The target is a zinc-finger domain-containing protein from Streptomyces.

Target sequence: MTDKPSRLELLYFARRVIVQQAQTSLAQLDRWISVEKEREAARRRAEDRRPPPPEWLLERGIGAESPPALIHQGGCAMADGVRIQPISEGQARRALYEHVEACPFCNPDTALHFVPE

Starting minibinder: GEVTDEDIRRLFLQMVRQAQGNIAELRAMGGDSPEQRAFLAHLEATIRINRRAAANPGPESLDRRARAEDRARQRFLRAVA

Predicted complex (target, then binder):
Amino acid sequence: MTDKPSRLELLYFARRVIVQQAQTSLAQLDRWISVEKEREAARRRAEDRRPPPPEWLLERGIGAESPPALIHQGGCAMADGVRIQPISEGQARRALYEHVEACPFCNPDTALHFVPE
Amino acid sequence: GEVTDEDIRRLFLQMVRQAQGNIAELRAMGGDSPEQRAFLAHLEATIRINRRAAANPGPESLDRRARAEDRARQRFLRAVA
């Protein structure tokens, strides 16, 4: 013997299904959120173990005295080779003040807010 | 690992399977009231929405699916008001 559901029973069923739909989505999102949080934490741990990259680079020219030739920002793709020396911000500012050229690809003078006299 | 398009596709197909089971349960209750027809239409919309999303899974498909499901839910609520 089968009874027809009442309107109230149907509304409770609809409520339960809508809750189930939300719970399924939230459960999966919570798992994905947890995975992404761990991935971000692992990247942060790896970066904390690396020595900080130099912020500024000096490129020296060819010759017995190896004169300063270009200043680069750290990480500049054009700062490639054996004549590249890490330098401090103060050293970079002094070199620019003394008319060492700023690399046109990474624009260290702009990054330092350097204003020639 | 990263959340992949395949991971997202699996979620959408899980929603389809659940809706299919809910349809079977609704039909087993018997009857043919306007409320039953309205909620059957909602469950059928759930299946269509999630199958469409599963065909092109990705981060943007999560939002598009959620908006479509919200519209379908609102249609059901209006129908039984």

All structures and binding effects described here are computed predictions, not measurements.

Q: With the starting design as the reference, what do the binder mutations G30W and R65Y do together?

A: The variant ranks worse and is set aside. In the reference, loop residue G30 grazes target P5, and R65 in helix 3 hydrogen-bonds to target S25. The variant cannot be placed reliably on the target, so its contacts are unknown, and the cost could come from either bulky aromatic residue.

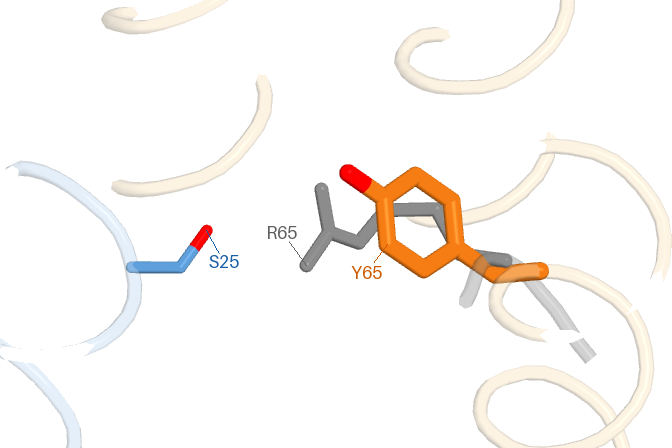
R65Y near target S25, overlaid on the reference pose, with the old side chain gray, the new one orange and the target residue blue. Here and below, any dashes link polar atoms that lie close in one sampled model; the text counts only contacts that most of the models share.

Q: How does H42L, in the binder's second helix, compare with the reference?

A: It is a poorer predicted binder and is dropped. H42 makes only marginal contact with target Q21, and the leucine variant yields no trustworthy model of the complex. A polar side chain may suit this spot better, but so faint a contact does not explain the result.

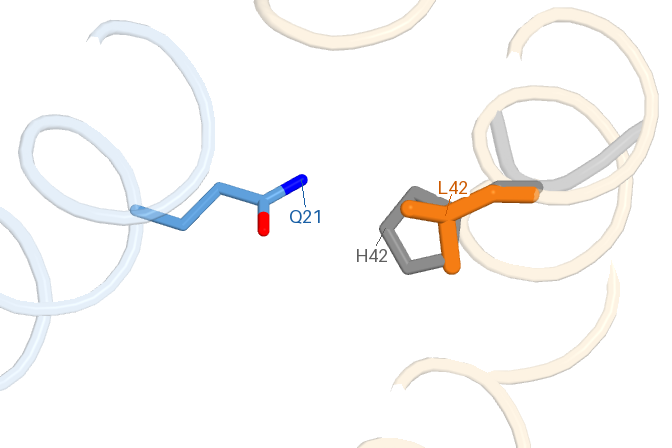
H42L beside target Q21.

Q: What happens when the binder's loops take E2W and G31L?

A: The pair is predicted to weaken binding, so the reference stands. Beforehand, E2 rests against target R39 and G31 just reaches target K4. Both mutations add hydrophobic bulk near positively charged residues, plausibly a poor match, but the variant's binding position is uncertain and the two effects cannot be separated.

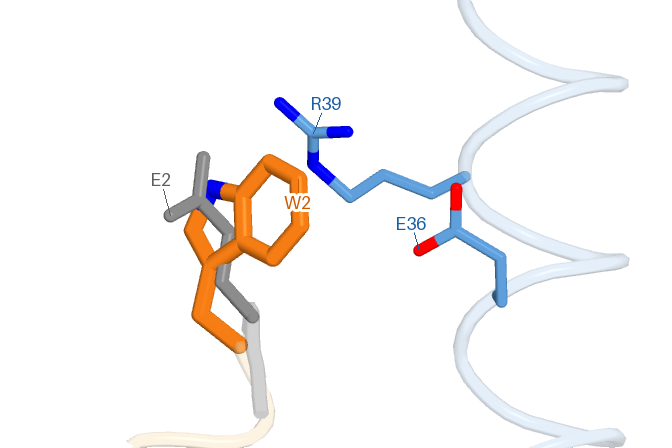
E2W with target E36 and R39.

Q: What is the effect of D7S, in the binder's first helix?

A: It ranks better and becomes the reference. D7 only lies against target W32, whereas S7 also hydrogen-bonds to it. A small, neutral hydroxyl probably suits the edge of the indole ring better than a carboxylate does. Nearby, the backbone of binder E2 gains a hydrogen bond to W32, and binder L11 trades W32 for target T24. Binder R65 loses its hydrogen bond to target S25, which suggests that bond is dispensable.

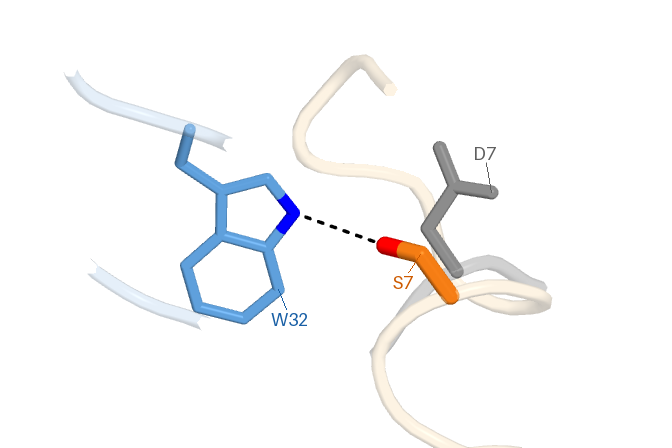
D7S next to target W32.

Q: How does a variant carrying I8Y and R73M fare?

A: It ranks about the same, and neither mutation is kept. Y8 in helix 1 contacts target W32 as isoleucine does, and M73 in helix 3 preserves the contact with target I18. Methionine may be standing in for the nonpolar stem of arginine. Binder E2 loses its packing against target R39, and binder L62 leaves W32, at no evident net cost.

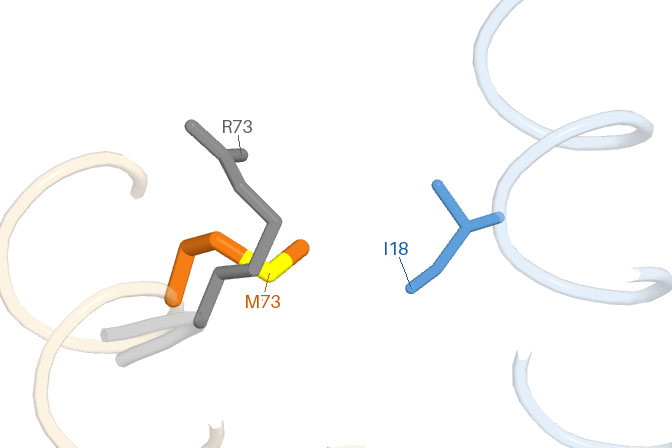
R73M alongside target I18.

Q: What follows from combining E35V and F39L in helix 2?

A: Predicted binding is essentially unchanged, and the reference stays. V35 exchanges the glutamate's salt bridge to target R7 for packing against target R7 and L10. L39 still meets target F13 and A14 but, unlike phenylalanine, misses V17, while binder N22 picks up F13. These gains and losses may offset each other.

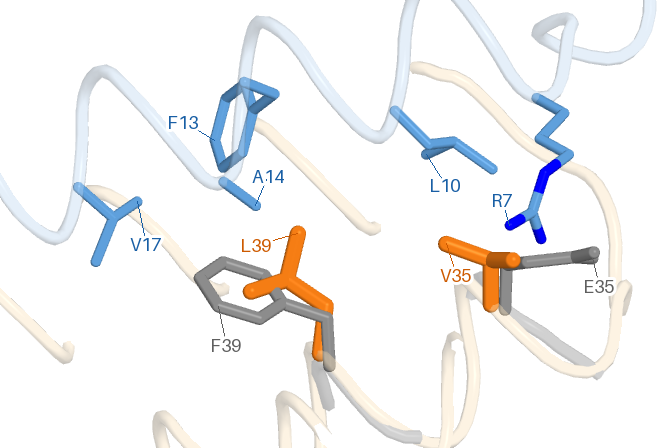
F39L and E35V among target R7, L10, F13, A14 and V17.

Q: What does I8Y do alone?

A: It ranks level with the reference and is not adopted. Either side chain sits against target W32, and binder L62 again loses touch with that tryptophan. An aromatic ring at position 8 appears to offer no net advantage over isoleucine. Since the outcome matches the earlier pair, R73M also looks roughly neutral.

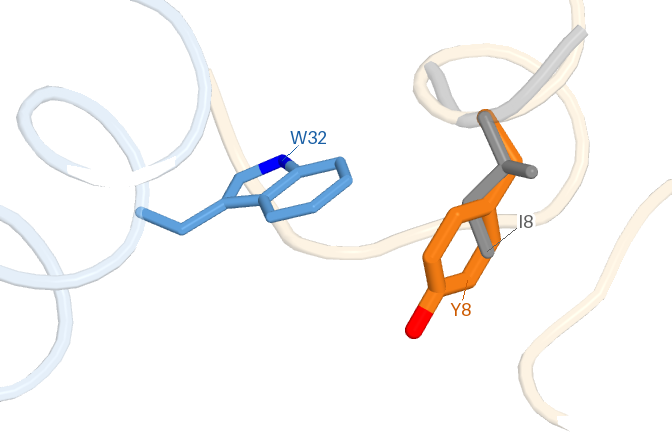
I8Y beside target W32.

Q: Where does the binder rank with F39Y and R73N?

A: It ranks worse, and both mutations are discarded. In the reference, F39 covers a nonpolar patch formed by target F13, A14 and V17, and R73 leans on target I18. Tyrosine might push a hydroxyl into that patch, and asparagine might be too short and polar for I18. With no dependable structure for the variant, both ideas remain conjecture.

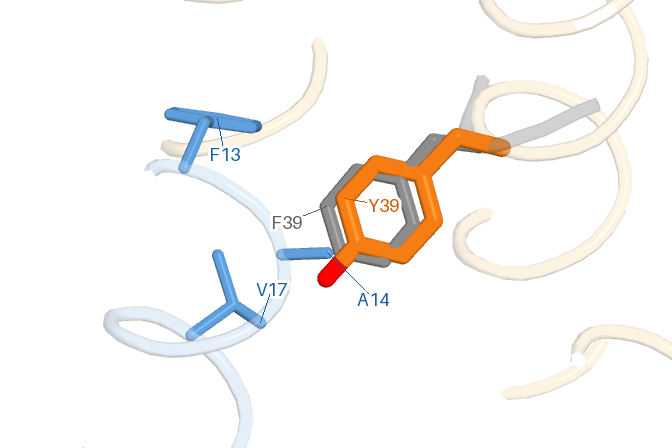
F39Y with target F13, A14 and V17.

Q: How does F39L behave without a second mutation?

A: It is a comparable predicted binder, so F39 remains. Leucine holds on to target F13 and A14 and gives up V17. Binder L43 now reaches V17, and binder N22 reaches F13. The patch seems to accept an aliphatic hydrophobic side chain about as readily as a phenyl ring.

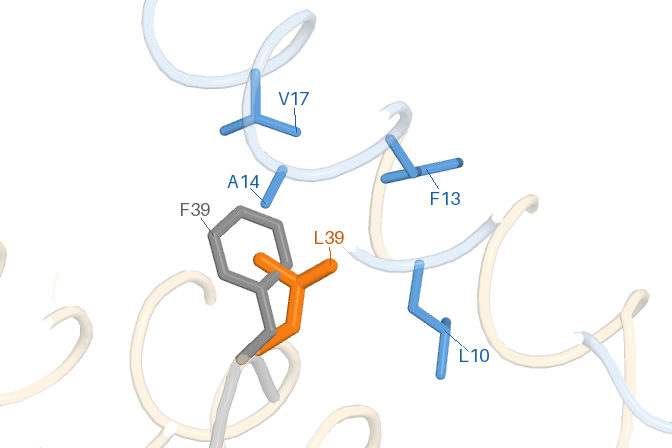
F39L amid target L10, F13, A14 and V17.

Q: What does V3F do in the binder's N-terminal loop?

A: It is predicted to strengthen binding and is carried forward. Both valine and phenylalanine contact target W32, but the aromatic ring offers the indole a broader surface, which may account for the gain. Binder L11 also regains its contact with W32, so the tryptophan is probably better enclosed.

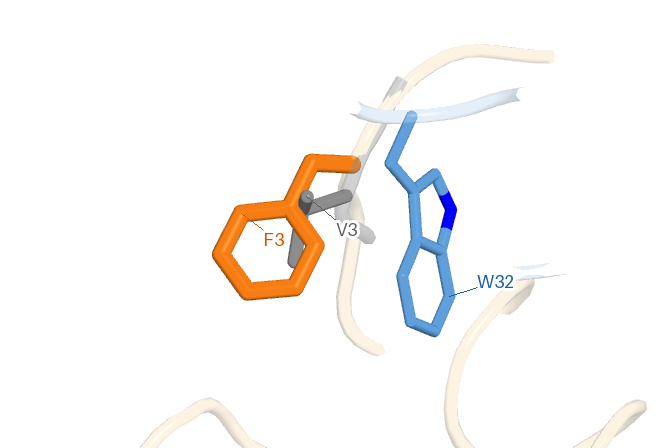
V3F next to target W32.

Q: What is the outcome of pairing I8R with L11F in helix 1?

A: The variant is a better predicted binder and takes over as the reference. R8 stays against target W32, where an arginine could form a cation–π interaction. F11 keeps leucine's contacts with target T24, Q28 and W32 and extends to S25, covering more of the target helix. Binder T46 loses its hydrogen bond to target Q21. The gain cannot be assigned to either mutation individually.

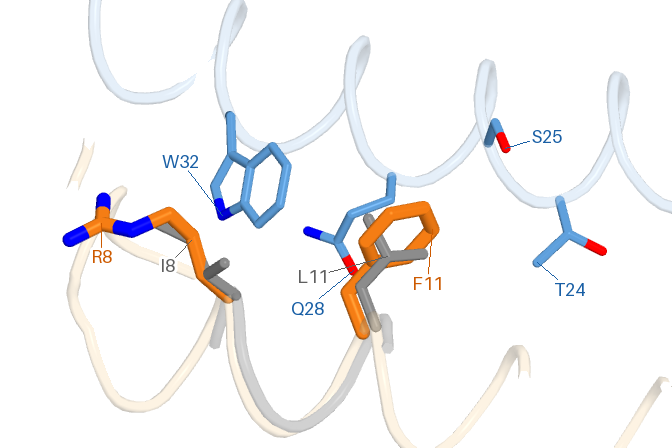
L11F and I8R with target T24, S25, Q28 and W32.

Q: In this background, how does the binder respond to R8Y?

A: It ranks worse, so R8 is retained. Y8 still touches target W32, but binder F11 no longer does. Binder E2 also loses a salt bridge to target R39, and binder E35 its packing against target R7. Tyrosine is tolerated in place of I8 earlier, so it may now compete with F3 and F11 for room, or simply lack something that arginine supplies.

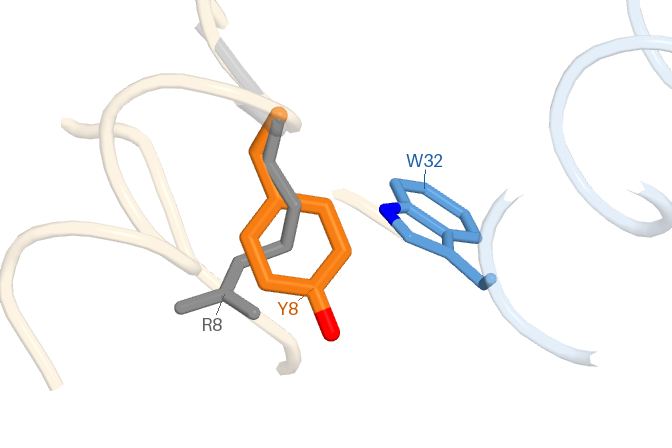
R8Y beside target W32.

Q: What comes of E35D in helix 2 together with F76Y in helix 3?

A: The pair ranks better, and both mutations join the reference. The shorter D35 keeps the salt bridge to target R7 without glutamate's additional packing against it. Y76 lies on target A14 just as phenylalanine does. No new contact accounts for the improvement, and either conservative mutation could be responsible.

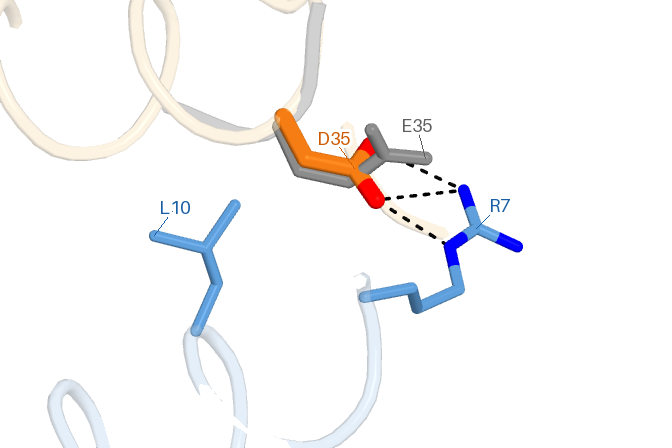
E35D near target R7 and L10.

Q: How does E2P, near the binder's N-terminus, affect the ranking?

A: The ranking hardly moves, and E2 stays. Proline cannot form the salt bridge with target R39, but the hydrogen bond to target W32 survives because it comes from the backbone. The salt bridge therefore seems to contribute little, as is common for charge pairs at the edge of an interface.

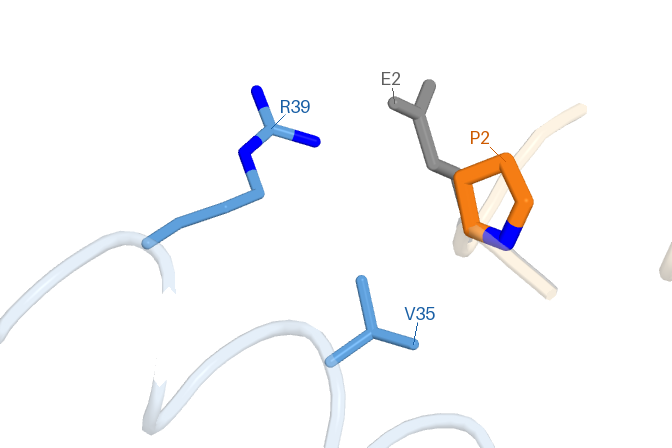
E2P with target V35 and R39.

Q: What does G31W do in the loop between the binder's first two helices?

A: It is predicted to weaken binding and is left out. Despite its size, tryptophan only skims target K4 and P5, as glycine does, while binder D35 gains packing against target R7. The contacts do not explain the loss. The loop may need glycine's backbone freedom, which would also fit the poorer variant containing G31L.

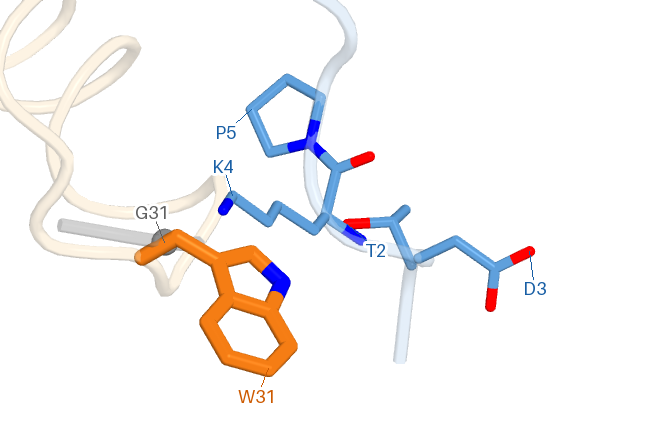
G31W near target T2, D3, K4 and P5.

Q: What if F3V and S7D return those binder positions to their starting residues?

A: The result is a poorer predicted binder, so F3 and S7 are kept. V3 and D7 both touch target W32, but the hydrogen bonds to it from serine and from the binder's E2 backbone disappear. This agrees with the separate gains from D7S and V3F, and suggests that how a residue meets W32 matters beyond contact alone.

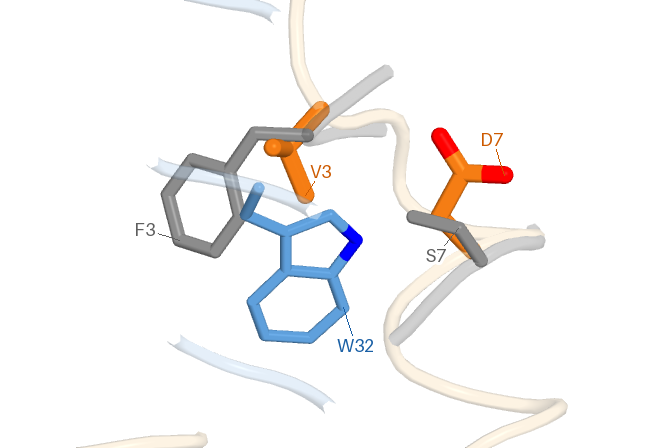
S7D and F3V around target W32.

Q: And what if F3V is paired with R8I?

A: This variant ranks worse, leaving the reference in place. Both binder positions still contact target W32, although the smaller, branched side chains probably cover less of its ring. F3V alone could explain the decline, so the result does not establish how much R8 contributes.

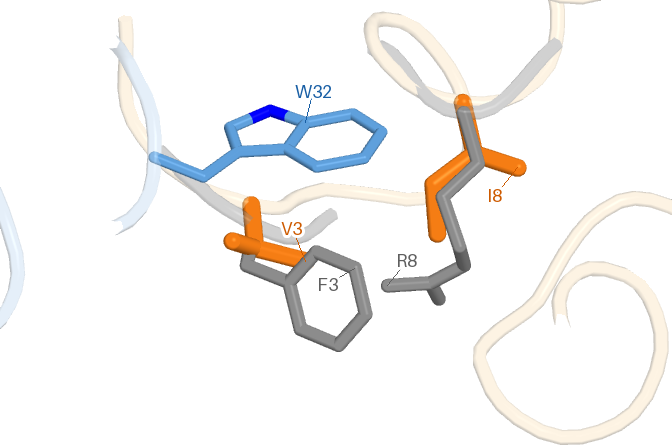
F3V and R8I around target W32.

The best design overall carries V3F, D7S, I8R, L11F, E35D and F76Y. It ranks far better than the start, and its interface is predicted with confidence.

Its sequence: GEFTDESRRRFFLQMVRQAQGNIAELRAMGGDSPDQRAFLAHLEATIRINRRAAANPGPESLDRRARAEDRARQRYLRAVA

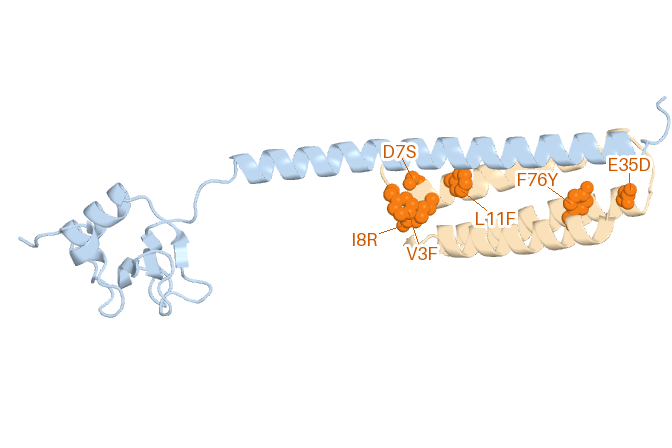
The whole final complex, with the target pale blue, the binder pale orange and the side chains that differ from the start as orange spheres.

The predictions favor a binder that surrounds target W32. The clearest preferences are an aromatic phenylalanine at binder position 3 and a small, hydrogen-bonding serine at 7, accompanied by a backbone hydrogen bond from position 2. R8 and F11 are favored as a pair, with F11 extending along the target helix to T24.

Further along, binder Q14, M15, Q18 and N22 follow the target from T24 to V17, while L26, M29 and F39 gather around target F13 and E25 pairs with target R16. Of these, only position 39 is varied, and it accepts hydrophobic phenylalanine or leucine. A long arginine or methionine at 73 suits target I18. D35, facing target R7, and Y76, on target A14, are favored together.

The predictions argue against aspartate at binder position 7, valine at 3, leucine at 42, bulk in place of G31, and tyrosine in place of R8. The pairs G30W with R65Y, E2W with G31L, and F39Y with R73N are also disfavored.